The target was a (2Fe-2S) ferredoxin domain-containing protein from Salisediminibacterium.

Target sequence (residues unprefixed below): MSSRNIEQLNHHLLVCQGKNCRKAGAKSLYKALNKELDSRGLKKQVQTTKTKCLEQCKDKCVVIDYPEGTWYRKRSADDTEEMIDAILEKHPPEDPSLVSHVLNDDGFKKKKKKR

Starting antibody Fv (heavy chain H: and light chain L:, each numbered sequentially): VH: QVQLKQSGAELVRPGASVKLSCKASGYTFTDADMNWLKKRPGQGLEWIARIETDDDQIYYNENFKDKATLTAEKSSSNVYMQLSSLTSEDSAVYFCARTYFDEDSDDDDAMDVWGTGTTVTVSS VL: DIVMTQSQKFMSTSGGDRVSITCKTSQNKVFDIAWFQQKPGQSPKLLIYSNSKRHTGVSDRFTGSGSGTEFIFTISYAQSEDLADYFCHQNIYRPQTFGAGTKLELK

Co-folded model of the target and the binder:
């Protein structure tokens, strides 16, 4: 039995595996995320964790990136490469159709369209 | 027991529209999603779209988004696909197929039951 | 789009032999595929899903294997009822895509 070296960890991704998300492709999304992280050699730097329902069914499928606190919405296996790129660059997409909320000093706030 | 019955063959003129139906029986209609697929002779199957029968969310193949429109009627356990602006390239056999959701498994869902197919012939 | 390539369009069997059908994917990111059988005038039938899992009621003569970009469907003892088209399928990335099929024929 081995433990993860937490000091190497840069990101912790929570991947919703609630029933509605799994019906919408979250099973494949979780597997695709892990396969891509493995192919990039990032399994030690980025942890993925399955969650139960995150009660955001309108946004199925949901992935949350910590410590940034970015709530990605409507993610599928197709979005894996783009999402990992965004996570590694620490620049969440500006489009609120891709990100529902971000964490700032005041808590989790809705992502708003740029003018 | 689980069955998908498709509507009969269609002979249509270019430029017309046609609406195909797929009636589900032997299971709870909202427990599985429905796919539509196109098969032309000498070619592989093409996935057209999938409709989630519980909330009517639709995922289209980009190549068919201006060609096909899916709807579902829960009260009759029917899924419909309308094909518009028909050309000879739309002549094909069209299948519906359900995607079974296995909530006890992490495996990908599979199209485990297929309809009988509907032949559409677009006359020149 | 993920291209699923079945390089052999036809395969022949004398009956009782082992038949293997290959499906190659265009990108090394497809990790699960399904295999379907279609006989003339019939609907496709699911045989294998998740690479190697047999659908309920499917004979254990049918097996699936492979990884990376190459997946293999095997019939251990081909019988006359196995004469059909066989297609591979991926449902991970949109659009879902199929191989063009391999027709198993009697020699």
């Amino acid at each position: 039995m081995s433990s993860r070296n937490i000091e190497q960890l840069n990101h912790h991704l929570l991947v919703c595996q609630g029933k509605n998300c799994r019906k919408a492709g979250a099973k494949s999304l979780y597997k695709a995320l892990n396969k891509e992280l493995d192919s990039r050699g990032l399994k030690k730097q980025v942890q993925t964790t399955k969650t139960k329902c995150l009660e955001q069914c309108k946004d199925k499928c949901v992935v949350i990136d910590y410590p940034e606190g970015t709530w990605y919405r409507k993610r599928s296996a197709d979005d894996t490469e783009e999402m990992i790129d965004a996570i590694l660059e620490k620049h969440p997409p500006e489009d609120p159709s891709l990100v529902s909320h971000v964490l700032n000093d005041d808590g989790f706030k809705k992502k708003k369209k740029k003018r | 027991q689980v069955q998908l019955k498709q509507s009969g063959a269609e002979l249509v003129r270019p430029g017309a529209s046609v609406k195909l139906s797929c009636k589900a029986s032997g299971y709870t209609f909202t427990d599985a999603d429905m796919n539509w697929l196109k098969k032309r002779p000498g070619q592989g199957l093409e996935w057209i779209a999938r409709i989630e029968t519980d909330d009517d969310q639709i995922y289209y193949n980009e190549n068919f988004k201006d060609k096909a429109t899916l709807t579902a009627e829960k009260s009759s356990s029917n899924v419909y696909m309308q094909l518009s602006s028909l050309t000879s390239e739309d002549s094909a056999v069209y299948f519906c197929a359900r995607t079974y959701f296995d909530e006890d498994s992490d495996d990908d869902d599979a199209m485990d039951v297929w309809g009988t197919g509907t032949t559409v012939t677009v006359s020149s | 789009d993920i291209v699923m390539t079945q390089s052999q369009k036809f395969m022949s069997t004398s009956g009782g032999d082992r038949v293997s059908i290959t499906c190659k994917t265009s990108q090394n990111k497809v990790f699960d595929i399904a295999w379907f059988q279609q006989k003339p005038g019939q609907s496709p039938k699911l045989l294998i899903y998740s690479n190697s899992k047999r659908h309920t009621g499917v004979s254990d003569r049918f097996t699936g294997s492979g990884s990376g970009t190459e997946f293999i469907f095997t019939i251990s003892y081909a019988q006359s009822e196995d004469l059909a088209d066989y297609f591979c399928h991926q449902n991970i990335y949109r659009p879902q895509t199929f191989g063009a099929g391999t027709k198993l024929e009697l020699k």

All structures and effects of edits described here were inferred from computed predictions, and none was measured.

The first variant combined H:R50H, H:D108E, L:D32S and L:R94W, and the calculation strongly disfavored it. In the starting design, which served as the template, H:D108 and L:D32 both formed salt bridges with K31, and H:D108 also hydrogen-bonded to S28. The backbone of L:R94 bonded to D78, while H:R50 only grazed K23. The variant could not be placed reliably on the target, so its contacts were unknown and no single edit could be blamed.

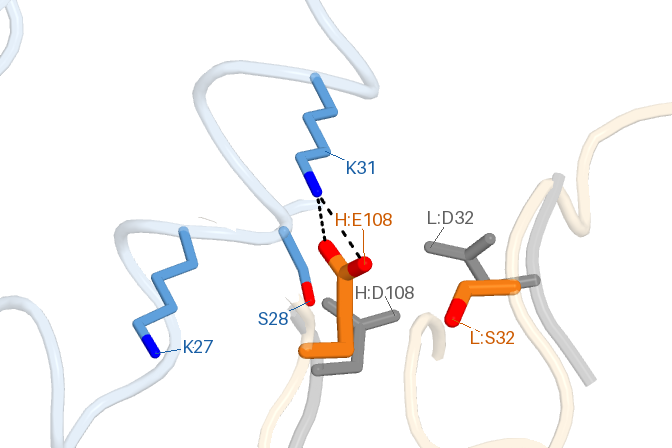
H:D108E and L:D32S near target K27, S28 and K31, with old side chains gray, new ones orange and target residues blue. Throughout, dashed lines are the polar contacts of just the one model drawn; the text counts only contacts that most of the models share.

L:R94P, in CDR-L3, was heavily disfavored, again leaving no trustworthy model of the complex. Proline has no amide hydrogen and restricts the main chain, so it may have broken the backbone hydrogen bond to D78 or distorted the loop.

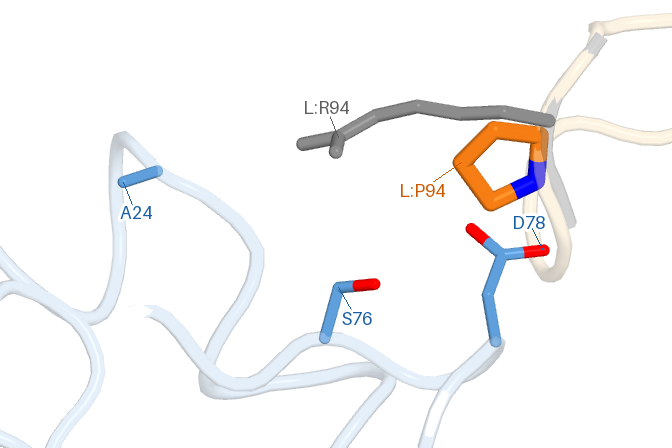
L:R94P laid onto the template's pose, with target A24, S76 and D78.

Pairing H:F101D with H:D104S in CDR-H3 left the calculation indifferent, and the template stayed. The phenylalanine had lain against K19, R22, K23 and K27, a basic helical patch. Aspartate kept packing only with R22 but formed salt bridges to R22 and K27, while H:D31 gained one to K19. Charge pairing plausibly made up for the lost packing. Position H:104 made no consistent contact with either side chain.

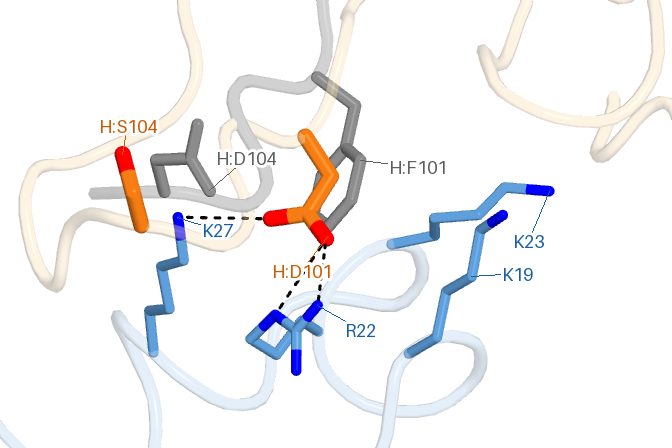
H:F101D and H:D104S with target K19, R22, K23 and K27.

The calculation favored L:D32E, in CDR-L1, and this variant became the template. Both aspartate and glutamate formed a salt bridge with K31, so the contacts alone did not explain the gain. The extra methylene may have let the carboxylate meet the lysine with less strain.

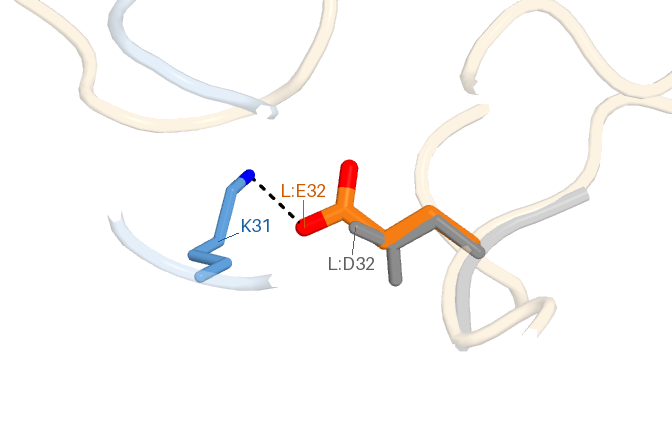
L:D32E beside target K31.

H:D31Q, H:E52L, H:Q57E and H:D108V were favored as a group, and all were carried forward. In CDR-H2, H:L52 gave up a salt bridge with K60 to pack against A24, while the previously unengaged position H:57 now paired with the loop lysines K60 and K74. H:R50 gained a hydrogen bond to the backbone of K23. H:V108 lost the aspartate's bonds to S28 and K31, and position H:31 remained marginal, brushing K19 instead of K23. A nonpolar side chain facing an alanine made chemical sense, but no edit's share of the gain was isolated.

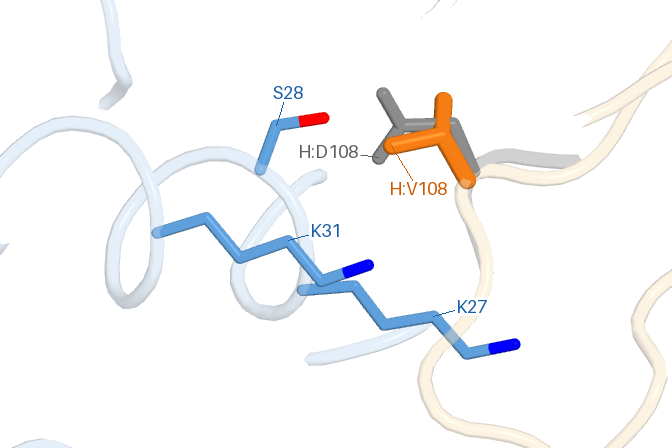
H:D108V with target K27, S28 and K31.

The set H:F101W, H:D106Y, H:D109E and L:I92P was strongly disfavored. Tryptophan covered only K19 and K23. H:Y106 leaned on R22, losing the aspartate's salt bridge to K50 and its backbone bond to K31, and H:E109 touched K27 without the former salt bridge. The backbone bonds from H:D102 and H:S105 to K27 also vanished, as did the packing of H:L52 on A24, while position L:92 remained peripheral. Such widespread losses suggested that the larger side chains had displaced CDR-H3.

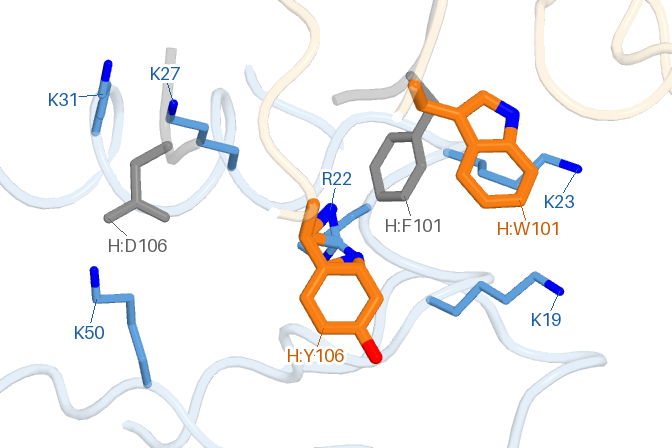
H:F101W and H:D106Y with target K19, R22, K23, K27, K31 and K50.

For H:R50E, the calculation returned a strongly unfavorable result. Arginine had hydrogen-bonded to the backbone of K23, whereas glutamate made no lasting contact. An acid might seem suited to so many lysines, but a backbone carbonyl needs a donor, and arginine probably supplied both that and the necessary reach.

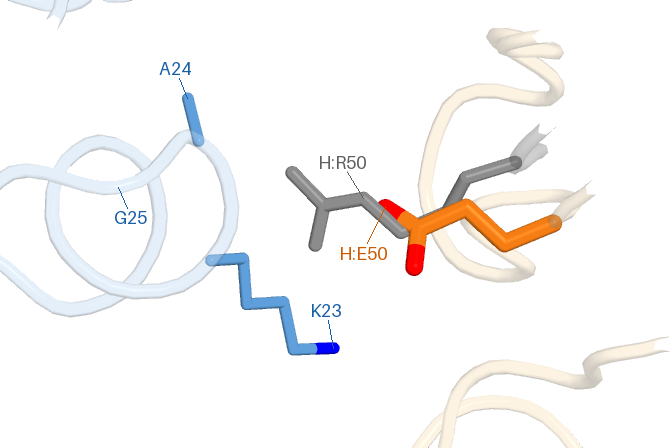
H:R50E near target K23, A24 and G25.

H:D109V was disfavored. Valine could not replace the salt bridge to K27, and H:F101 lost its packing against the same lysine. New packing of H:L52 on K23 and H:V108 on S28 apparently did not compensate, pointing to a need for the carboxylate here.

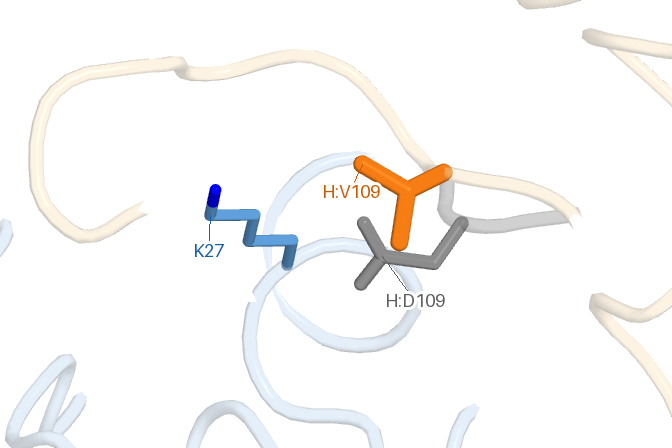
H:D109V beside target K27.

With H:E103T the calculation showed no real preference, and the edit was not kept. In this template the glutamate had contributed a backbone hydrogen bond to R22, whereas threonine packed against K19. H:F101 lost contact with K19, R22 and K27, and H:L52 gained K23. The interface seemed to absorb this rearrangement at little net cost.

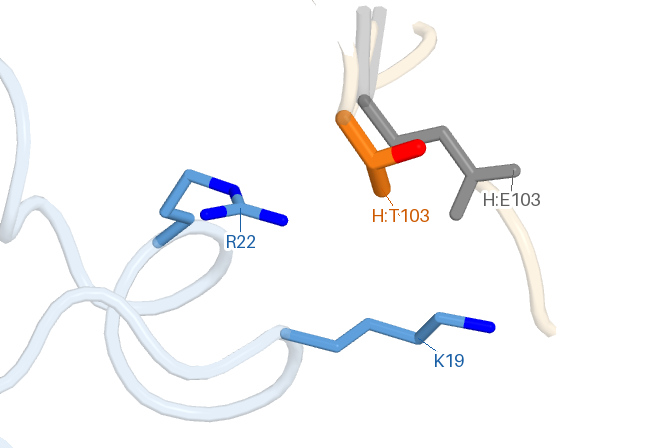
H:E103T with target K19 and R22.

The calculation disfavored the combination of H:D54S, H:D55E, H:F101V and H:D107E. H:S54 reduced a salt bridge with K23 to a hydrogen bond, and the small H:V101 reached only K23 of the four basic residues that phenylalanine had covered. H:E55 kept the salt bridge to K60, and H:E107 kept the backbone bond to K27. The serine and valine were thus the likelier culprits, though neither was tested alone.

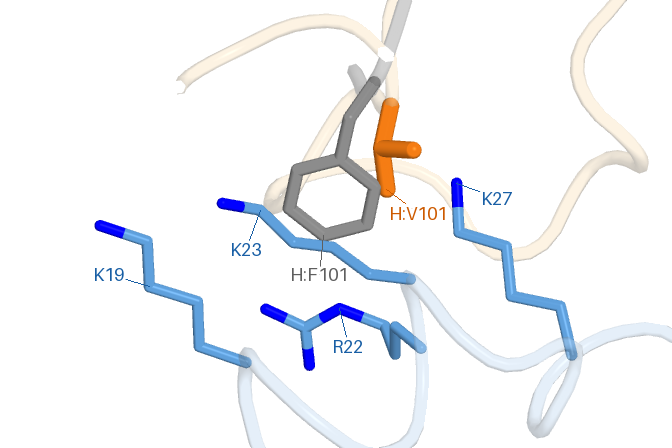
H:F101V with target K19, R22, K23 and K27.

H:F101L together with L:R94S was favored, giving a new template. Leucine let go of K27 but still packed against K19, R22 and K23, whose long aliphatic stems offer a nonpolar surface. Nearby, H:E103 gained packing on K19 and a salt bridge with R22, and H:R50 added a bond to the backbone of A24. L:S94 shed the hydrogen bond to S76 and the salt bridge to D78 that arginine had made in the previous template, yet kept the backbone bond to D78. That suggested the main chain mattered most there, consistent with the proline result, although the two edits' effects could not be separated.

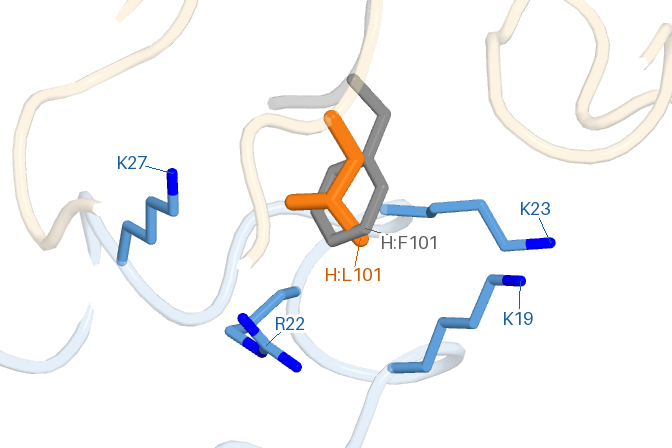
H:F101L with target K19, R22, K23 and K27.

Introducing H:E103H and H:D109Q gave a variant that the calculation disfavored. Histidine packed against K19 and R22 and hydrogen-bonded to R22, but lost glutamate's salt bridges to both. Glutamine likewise held K27 by a hydrogen bond in place of a salt bridge, and H:Q31 and H:L101 lost their contacts with K19. Neutral polar groups seemed poor substitutes for these acids, in line with the valine result at H:109.

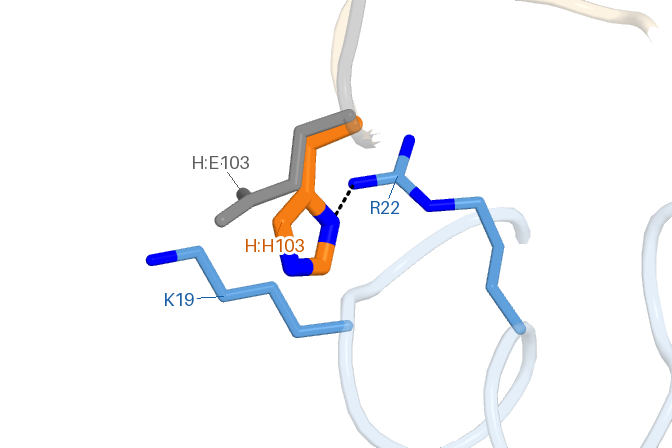
H:E103H with target K19 and R22.

H:E57Q with L:N91G came out about level, so the template was unchanged. Glutamine lost the salt bridges to K60 and K74, while position L:91 only skimmed S28 before and after. Unless the glycine masked a loss, those bridges contributed little, perhaps because loop lysines are readily solvated.

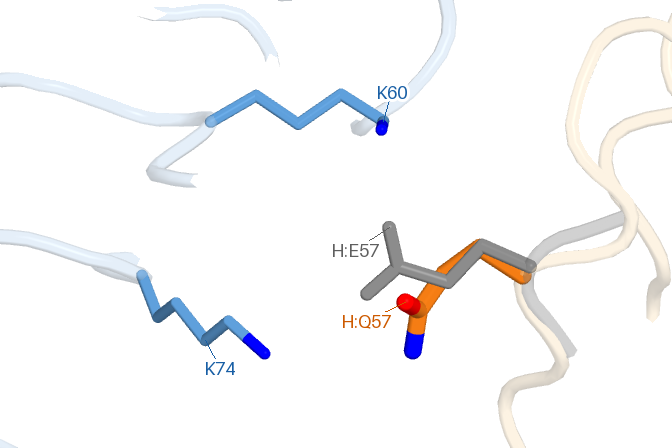
H:E57Q near target K60 and K74.

A variant carrying H:Q31D, H:D56G, L:F31D and L:Y93F was disfavored by the calculation. L:F31 had lain along a helix against S28, K31, A32 and K35, whereas aspartate only grazed K35. L:F93 kept A77 but exchanged D78 for A32. H:D31 turned a hydrogen bond with K19 into a salt bridge, and position H:56 stayed out of contact. Elsewhere, H:D54 and H:L101 lost K23, and H:D106 lost its backbone bond to K31. Removing the L:F31 ring was a plausible cause, but it was not isolated.

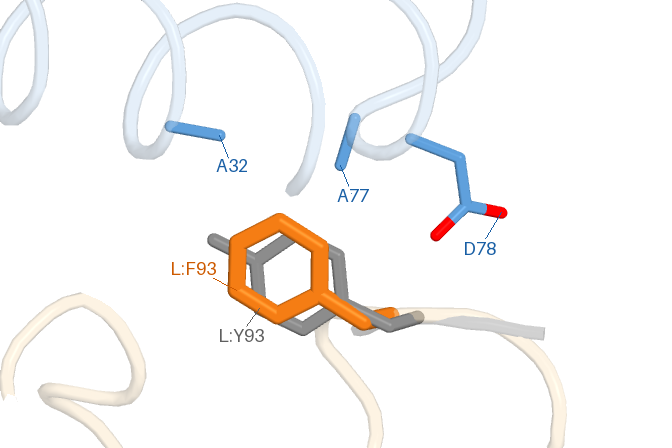
L:Y93F with target A32, A77 and D78.

The best design overall carried H:D31Q, H:E52L, H:Q57E, H:F101L, H:D108V, L:D32E and L:R94S. The calculation strongly favored it over the start and modelled its interface with confidence.

Final sequence: VH: QVQLKQSGAELVRPGASVKLSCKASGYTFTQADMNWLKKRPGQGLEWIARILTDDDEIYYNENFKDKATLTAEKSSSNVYMQLSSLTSEDSAVYFCARTYLDEDSDDVDAMDVWGTGTTVTVSS VL: DIVMTQSQKFMSTSGGDRVSITCKTSQNKVFEIAWFQQKPGQSPKLLIYSNSKRHTGVSDRFTGSGSGTEFIFTISYAQSEDLADYFCHQNIYSPQTFGAGTKLELK

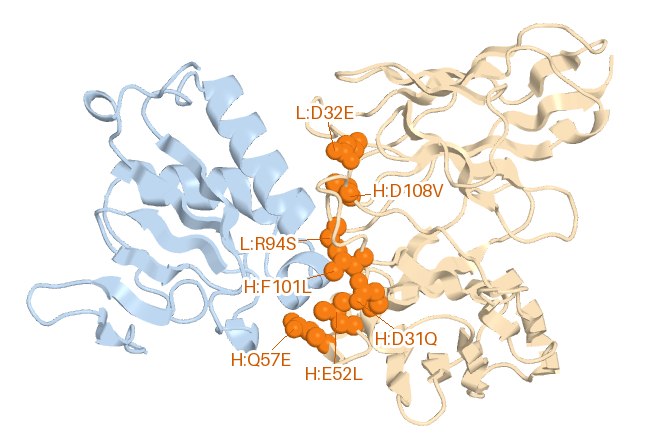
The whole final complex, with the target pale blue, the binder pale orange and side chains that differ from the start as orange spheres.

Against this lysine-rich surface, the predictions favored well-placed acids interspersed with nonpolar packing. The clearest support from single edits was for aspartate at H:109 facing K27, glutamate at L:32 facing K31, and arginine at H:50 bonding to the target's backbone. The best model also paired H:D54 with K23, H:D55 with K60, H:E103 with K19 and R22, and H:D106 with K50, and it held K27 through the CDR-H3 backbone. The acid at H:57 appeared dispensable.

With less certainty, because these edits came in groups, the predictions favored leucine at H:52 against K23 and A24, leucine at H:101 across the basic stems, and an aromatic ring at L:31 along the helix. Serine sufficed at L:94 to keep the backbone bond to D78. The calculation argued against proline there, an acid at H:50, loss of the charge at H:109, and possibly bulky aromatics together at H:101 and H:106.